Designing a minibinder for tobacco pathogenesis-related protein 1C

The target is pathogenesis-related protein 1C, a defense-associated protein of Nicotiana tabacum. The site spans a short strand, the loops around it and one face of a helix.

Target sequence: QNSQQDYLDAHNTARADVGVEPLTWDDQVAAYAQNYASQLAADCNLVHSHGQYGENLAWGSGDFLTAAKAVEMWVNEKQYYAHDSNTCAQGQVCGHYTQVVWRNSVRVGCARVQCNNGGYIVSCNYDPPGNVIGKSPY

Starting binder, 89 residues with four helices: MKKKIKKIKKALAELVAALESGKGPGAPFSSESGRKELIKKAKKVVKDADGMTLKEFYKEVKKLRDDAGKGRAQNVAMFLRLLAKELEQ

Computed backbone of the complex, before any changes:
Amino acid sequence: QNSQQDYLDAHNTARADVGVEPLTWDDQVAAYAQNYASQLAADCNLVHSHGQYGENLAWGSGDFLTAAKAVEMWVNEKQYYAHDSNTCAQGQVCGHYTQVVWRNSVRVGCARVQCNNGGYIVSCNYDPPGNVIGKSPY
Amino acid sequence: MKKKIKKIKKALAELVAALESGKGPGAPFSSESGRKELIKKAKKVVKDADGMTLKEFYKEVKKLRDDAGKGRAQNVAMFLRLLAKELEQ
Repeated sequence: QNSQQDYLDAHNTARADVGVEPLTWDDQVAAYAQNYASQLAADCNLVHSHGQYGENLAWGSGDFLTAAKAVEMWVNEKQYYAHDSNTCAQGQVCGHYTQVVWRNSVRVGCARVQCNNGGYIVSCNYDPPGNVIGKSPY
Repeated sequence: MKKKIKKIKKALAELVAALESGKGPGAPFSSESGRKELIKKAKKVVKDADGMTLKEFYKEVKKLRDDAGKGRAQNVAMFLRLLAKELEQ
């Protein structure tokens, strides 16, 4: 399913696993996510909005890309992340995972839109933004 | 077993279609030739999938995932990683 609670449950499970307080849903952040993802829907070229929020984007086939699966895709980066040194394995990306578990992000809003050229895009945005250079997510 | 391959084959074909649209989730790639090569490989895996064992298909999906990562196609690599994980179960 793709409810607000489905996004929250998936995020907050990952946050609980590392001892970080749960996110709460914010309708204005979600409206931002919806508006931007809709702008991308023509070809679902996953380009960041560079707005005021942290931002995770995901693409997936229609049979797979639920709220839970989008968050799972981001959380799967945990396997490449070394918390003790706050580093990501060479050649990999960890920034989606670190945003999911970013302690100082407190509000989340997400949207899922269908792509004109196939599949779906999910956008989640975070307030305050995470992934501050030089800081650890938790 | 055959249901898993069929499901993942369908997802992979949808990814190929999105990438062939000239944009889709494939940006950024380190090079256009790298993007075209990944598309070519993915199409072959889709074509050959029905004749593969689950173990063979899993290996092919992992190869695509790794190739996408090397090409810096991070959104494609994320999705292929999910597909590979689904095949492990």

On the target, W59 lies in the strand, D43, N45 and F64 in loops, and K69, E72, M73, N76 and Y80 along the helical face. Below, target residues are always marked as such, and all others are the binder's. Every structure and binding effect described here is computed, not measured.

1. Q: In helix 1, A11 rests on target F64, while E14 touches target S61 and hydrogen-bonds to the backbone of target G62 and G119. Loop residue P28 has no lasting contact. What do A11L, E14G and P28Q do? A: Predicted binding is improved, and this design becomes the running best. L11 keeps the contact and adds a backbone hydrogen bond to target S61, G14 grazes the surface, and Q28 meets target L46. G24 and N75 gain hydrogen bonds, though K10 loses a salt bridge. The binder may settle more closely, but no single replacement can take the credit.

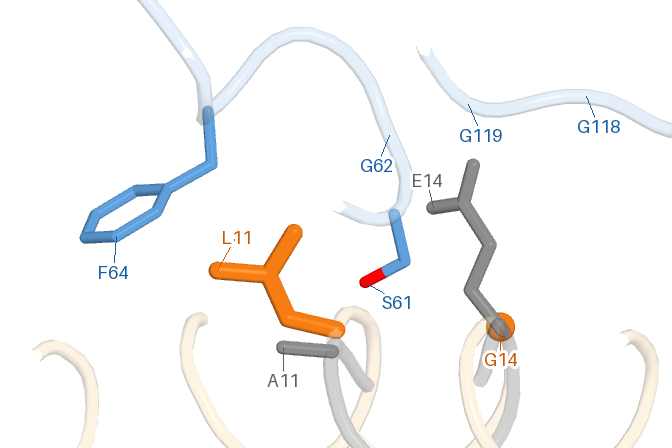
E14G and A11L, with old side chains gray and new ones orange, beside target S61, G62 and F64 in blue. Each close-up shows one of several predicted models, with close polar atoms joined by dashes; the description keeps to bonds found in a majority of the models.

2. Q: L11 lies against target F64, loop residue A27 grazes target N45, and K85 in helix 4 forms a salt bridge with target E72. What follows from L11A, A27E and K85D? A: Predicted binding is essentially unchanged, so the running best stays. A11 no longer reaches target F64, and D85 faces a like charge. New contacts, including E27 with target N45 and F79 with target M73, may compensate.

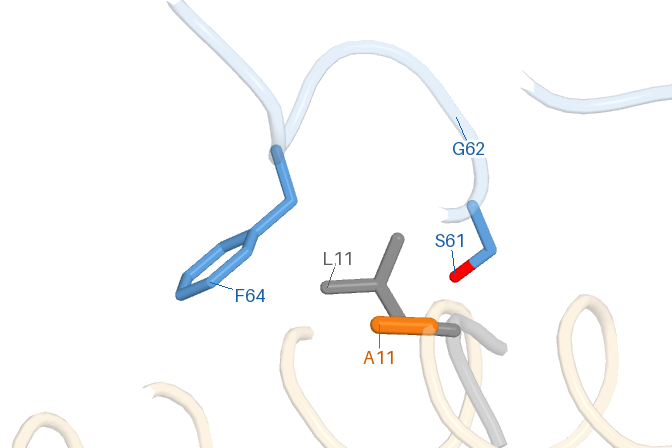
L11A beside target S61, G62 and F64.

3. Q: A42 in helix 2 has no lasting target contact, while M78 in helix 4 touches target M73, N76 and Y80. How do A42L and M78A fare? A: The predicted effect is slightly positive, and both are carried forward. A78 touches only target M73, while R81 gains a hydrogen bond to target Y80 and K85 one to target N76. The smaller side chain may make room for these polar neighbors, although A42L could also contribute.

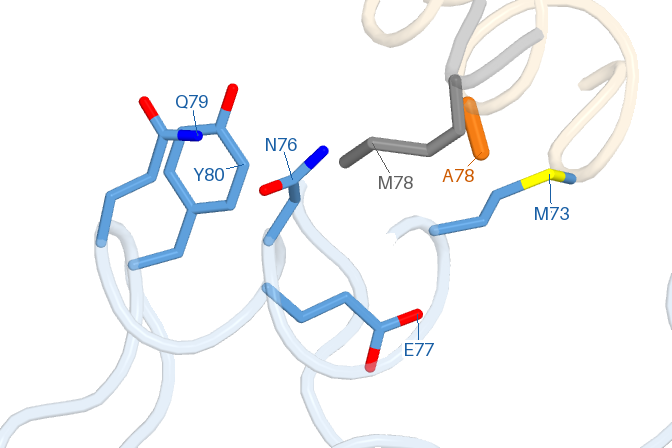
M78A near target M73, N76 and Y80.

4. Q: V16 in helix 1 is off the interface, and Q74 in helix 4 leans on target V93. What happens with V16A and Q74H? A: The model finds this design about as likely to bind, and it is not kept. H74 also meets target V93, suggesting that either polar side chain can serve there.

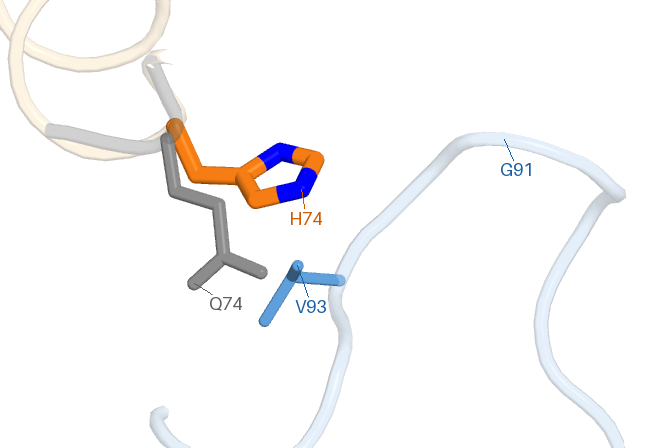
Q74H beside target G91 and V93.

5. Q: Loop residue K23 forms a salt bridge with target D43, and R81 in helix 4 lies against target Y80 and hydrogen-bonds to it. What about K23R and R81Y? A: Predicted binding is reduced. R23 touches target D43 without the bridge, and Y81 shifts to target E72 and N76, while K85 loses its hydrogen bond to the latter. The lost polar links probably account for the decline.

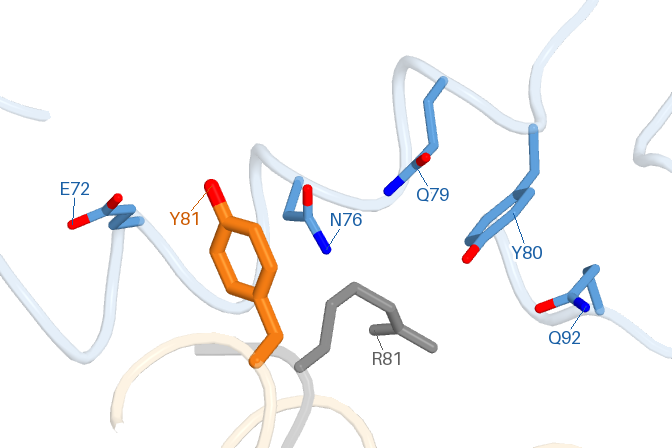
R81Y among target E72, N76 and Y80.

6. Q: G14 skims target W59 and S61, and the backbone of loop residue G24 hydrogen-bonds to target D43 and N45. What do G14Y and G24M bring? A: The predicted effect is strongly negative. Y14 meets target G62, and M24 spreads over target D43, C44, N45 and W59 without glycine's hydrogen bonds. P25 and N75 no longer rest on target W59. A side chain at 24 may wedge the loop out of place.

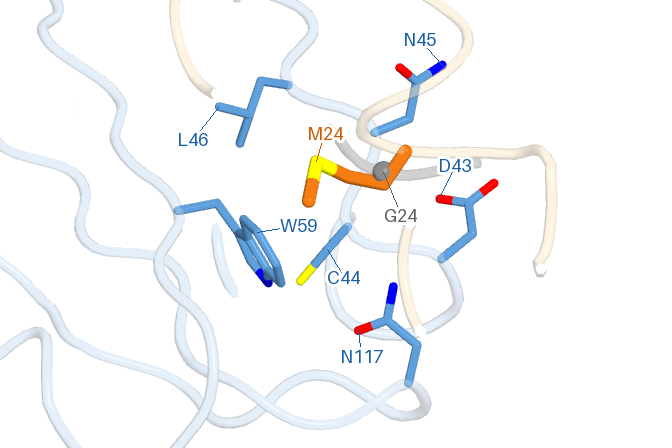
G24M with target D43, C44, N45 and W59.

7. Q: L15 in helix 1 and P25 in the loop both touch target W59, while G24 bonds to target D43 and N45. How does the model treat L15Y, G24Y and P25Y? A: It finds the design far less likely to bind. Y15 covers target W59 through S61, Y24 meets target L46 and W59, and Y25 makes a backbone hydrogen bond to target N45. Both G24 bonds disappear, and three large rings probably overcrowd this region.

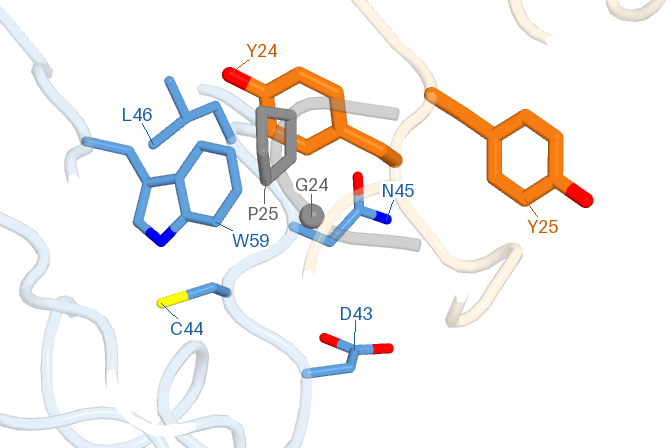
G24Y and P25Y near target D43, N45, L46 and W59.

8. Q: A18 in helix 1 sits on target W59, and K23 pairs with target D43. What is the effect of A18L and K23N? A: Predicted binding is greatly reduced. L18 additionally reaches target N117, but neutral N23 cannot form the salt bridge, and G24 and N75 each lose a hydrogen bond. Extra bulk, lost charge or both may be responsible.

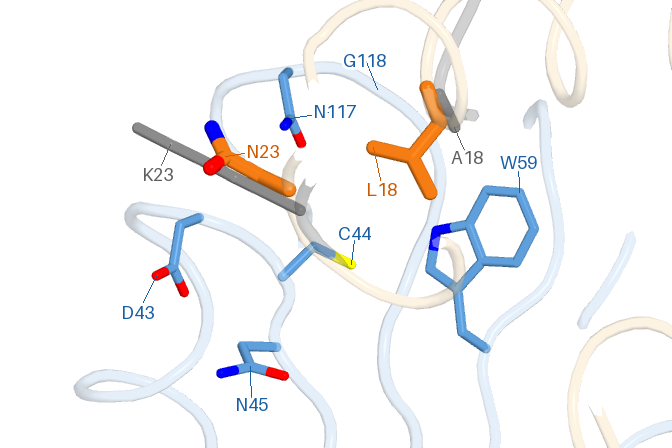
A18L and K23N beside target D43, W59 and N117.

9. Q: Q28 brushes target L46, L54 in helix 3 is off the interface, and A78 touches target M73. Where do Q28P, L54D and A78M lead? A: The predicted effect is negative. P28 and D54 make no lasting contact, and M78 meets target M73 and H96, while hydrogen bonds from G24 and N75 vanish. Methionine may hold the surfaces apart, though the other replacements could alter the binder's own shape.

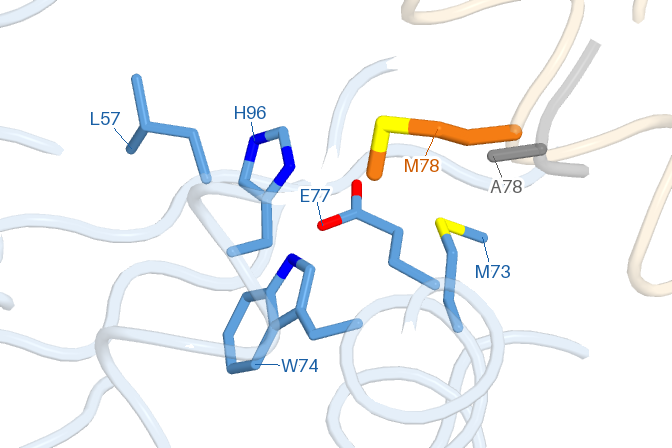
A78M near target M73, W74 and H96.

10. Q: L11 contacts target S61 and F64, and K23 bridges to target D43. What comes of L11H and K23Y? A: By the model, binding is much less likely. H11 keeps its contacts and adds a hydrogen bond to target S61, but Y23 touches target D43 with no charge to offer, and E86 leaves target F64. The missing salt bridge is a plausible cause, though histidine may also suit the aromatic patch poorly.

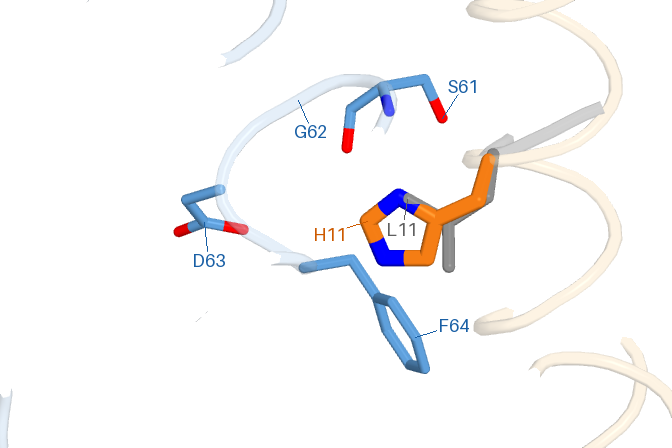
L11H beside target S61, D63 and F64.

11. Q: Loop residue R72 has no regular partner, while L82 in helix 4 nestles among target F64, K69, E72 and M73. What do R72L and L82W do? A: Predicted binding is sharply reduced. The model cannot place this binder reliably, so there are no new contacts to interpret. Tryptophan may be too large for leucine's niche, but its effect is not isolated.

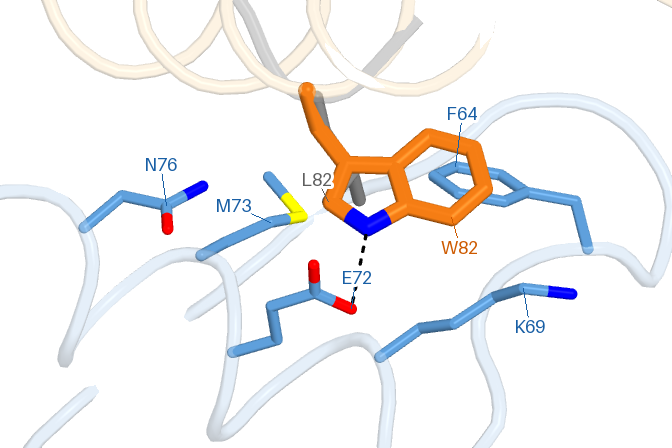
L82W with target F64, K69, E72 and M73.

12. Q: With L11 against target F64 and R72 making no lasting contact, how do L11A and R72K compare? A: The predicted effect is negative. A11 keeps the backbone hydrogen bond to target S61 but loses target F64, which I8 now touches, and K72 finds no partner. Leucine's reach may help, although design 2 shows that losing it need not cost anything overall.

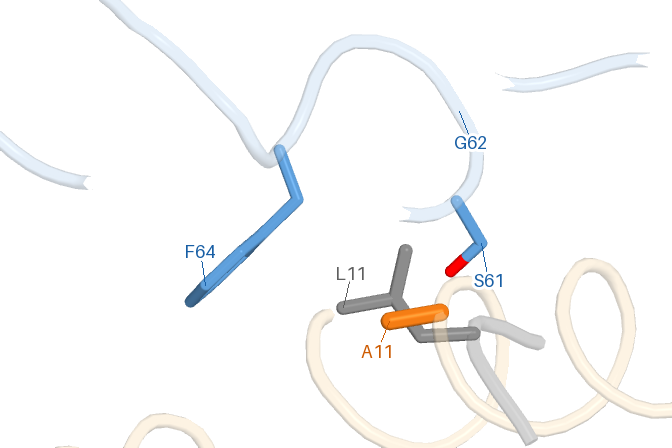
L11A near target S61, G62 and F64.

13. Q: K7 in helix 1 touches target F64, G14 skims target W59 and S61, and A78 meets target M73. What happens with K7E, G14M and A78D? A: Predicted binding is about the same, and design 3 remains the running best. E7 loses contact, M14 reaches target G62, and D78 keeps target M73 while nearing the like charge of target E77. Added contacts, including a hydrogen bond from R72 to target G91, may balance the losses.

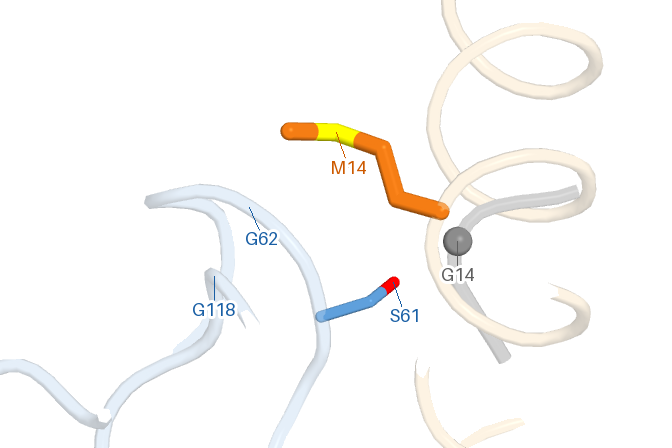
G14M beside target S61, G62 and G118.

14. Q: A18 touches target W59, F79 in helix 4 covers target G60, S61 and F64, and R81 bonds to target Y80. What about A18L, F79N and R81L? A: The predicted effect is large and negative. L18 spreads onto more of the target, N79 hydrogen-bonds to the backbone of target W59, and L81 moves to target N76. G24 loses both hydrogen bonds. The new contacts seem a poor trade for aromatic coverage and polar anchors.

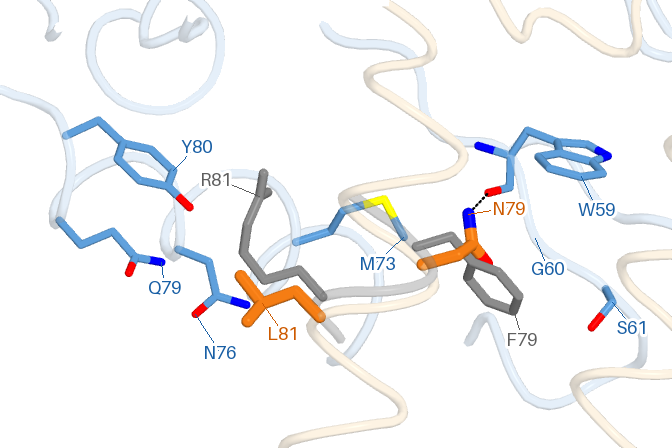
F79N and R81L near target W59, G60, N76 and Y80.

15. Q: G14 lightly touches target W59 and S61, Q28 brushes target L46, and R72 lacks a partner. How do G14E, Q28D and R72G fare? A: The model rates this design less likely to bind. E14 hydrogen-bonds to the backbone of target G62, and the other two make no lasting contact. The contacts do not explain the decline, though the shift toward negative charge could matter.

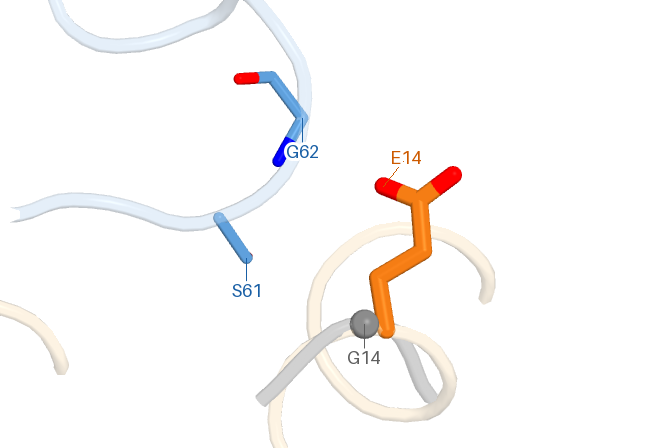
G14E beside target S61 and G62.

16. Q: P25 rests on target W59, F79 on target G60, S61 and F64, and R81 on target Y80. What follows from P25Y, F79L and R81I? A: Predicted binding is much reduced. Y25 contacts target L46 and W59, bonding to the latter's backbone, L79 trades target S61 for target M73, and I81 only grazes the target helix. The hydrogen bonds of G24 and R81 are lost, which probably loosens two parts of the interface at once.

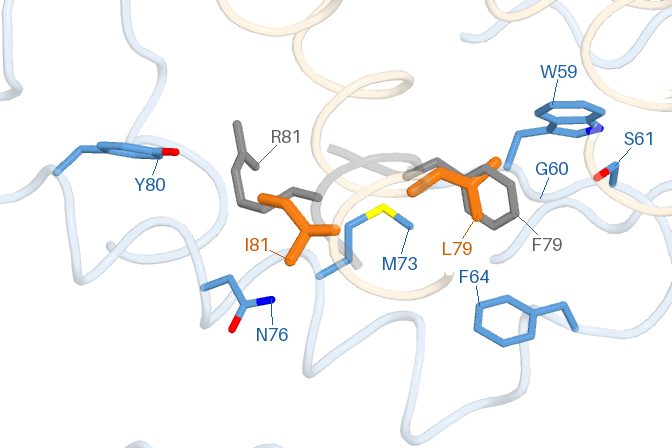
F79L and R81I among target G60, F64, M73 and Y80.

17. Q: L38 in helix 2 has no lasting target contact, and Q74 leans on target V93. What do L38F and Q74H bring? A: Predicted binding is slightly improved, making this the running best. H74 keeps target V93, F38 stays off the interface, and A78 loses target M73. These contacts do not explain the gain. Since Q74H gives none in design 4, F38 may help within the binder's fold.

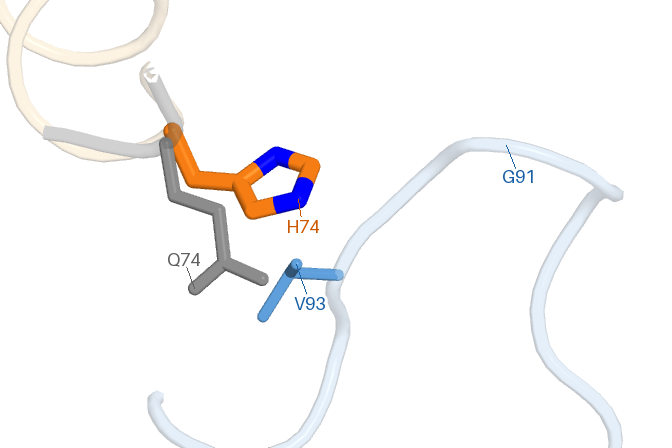
Q74H near target G91 and V93.

18. Q: L11 meets target S61 and F64, P25 meets target W59, and L82 sits among target F64, K69, E72 and M73. What is the effect of L11V, P25F and L82Q? A: The design is far less likely to bind, by the model. V11 keeps its partners, F25 adds target L46, and Q82 hydrogen-bonds to target E72 and N76, but K23 loses its salt bridge. A displaced loop or a polar group in a largely nonpolar niche may outweigh the new bonds.

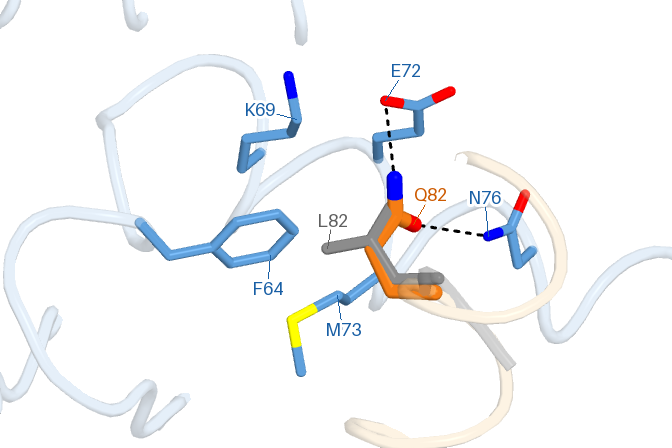
L82Q with target F64, E72, M73 and N76.

19. Q: G14 skims target W59 and S61, and A27 grazes target N45. What comes of G14Y and A27S? A: The predicted effect is roughly neutral, and neither is kept. Y14 rests on target G62, S27 still grazes target N45, and K85 loses its salt bridge. Position 14 apparently tolerates bulk, which points to G24M as the main problem in design 6.

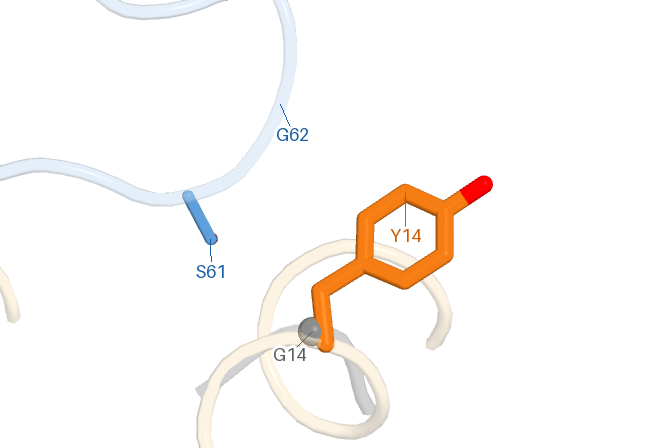
G14Y beside target S61 and G62.

The overall best is design 17, which carries A11L, E14G, P28Q, L38F, A42L, Q74H and M78A. Its predicted binding is greatly improved over the start, and its interface is modelled with confidence.

Final sequence: MKKKIKKIKKLLAGLVAALESGKGPGAQFSSESGRKEFIKKLKKVVKDADGMTLKEFYKEVKKLRDDAGKGRAHNVAAFLRLLAKELEQ

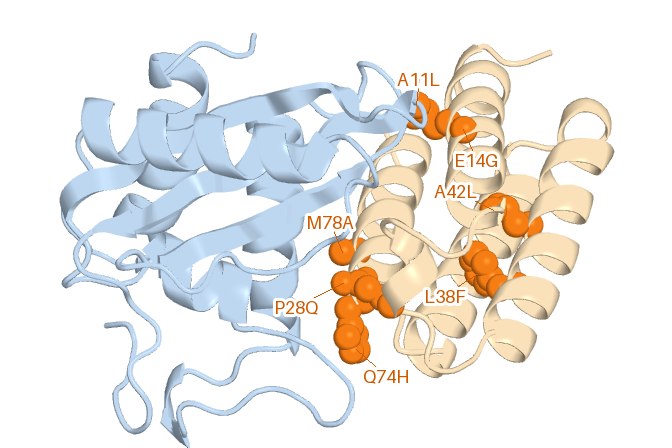
The final complex, with the target pale blue, the binder pale orange and side chains that differ from the start as orange spheres.

What does this target want from a binder? The predictions favor close nonpolar contact around two aromatic residues: L15, A18 and P25 on target W59, and L11, F79, L82 and L83 on target F64. Polar links surround this core. Glycine at 24 lets the backbone bond to target D43 and N45, lysine at 23 pairs with target D43, N75 bonds to the backbone of target W59, and arginine at 81 bonds to target Y80. K85 and E86 pair with target E72 and K69, although the K85 bridge appears dispensable.

The predictions lean toward a short side chain at 78, accept glutamine or histidine at 74, and allow glycine or large uncharged residues at 14. They disfavor designs that add bulk at 18, 24 or 25, or that replace K23, F79, R81 or L82, even when new contacts appear. Because the replacements come in groups, each of these preferences is an inference.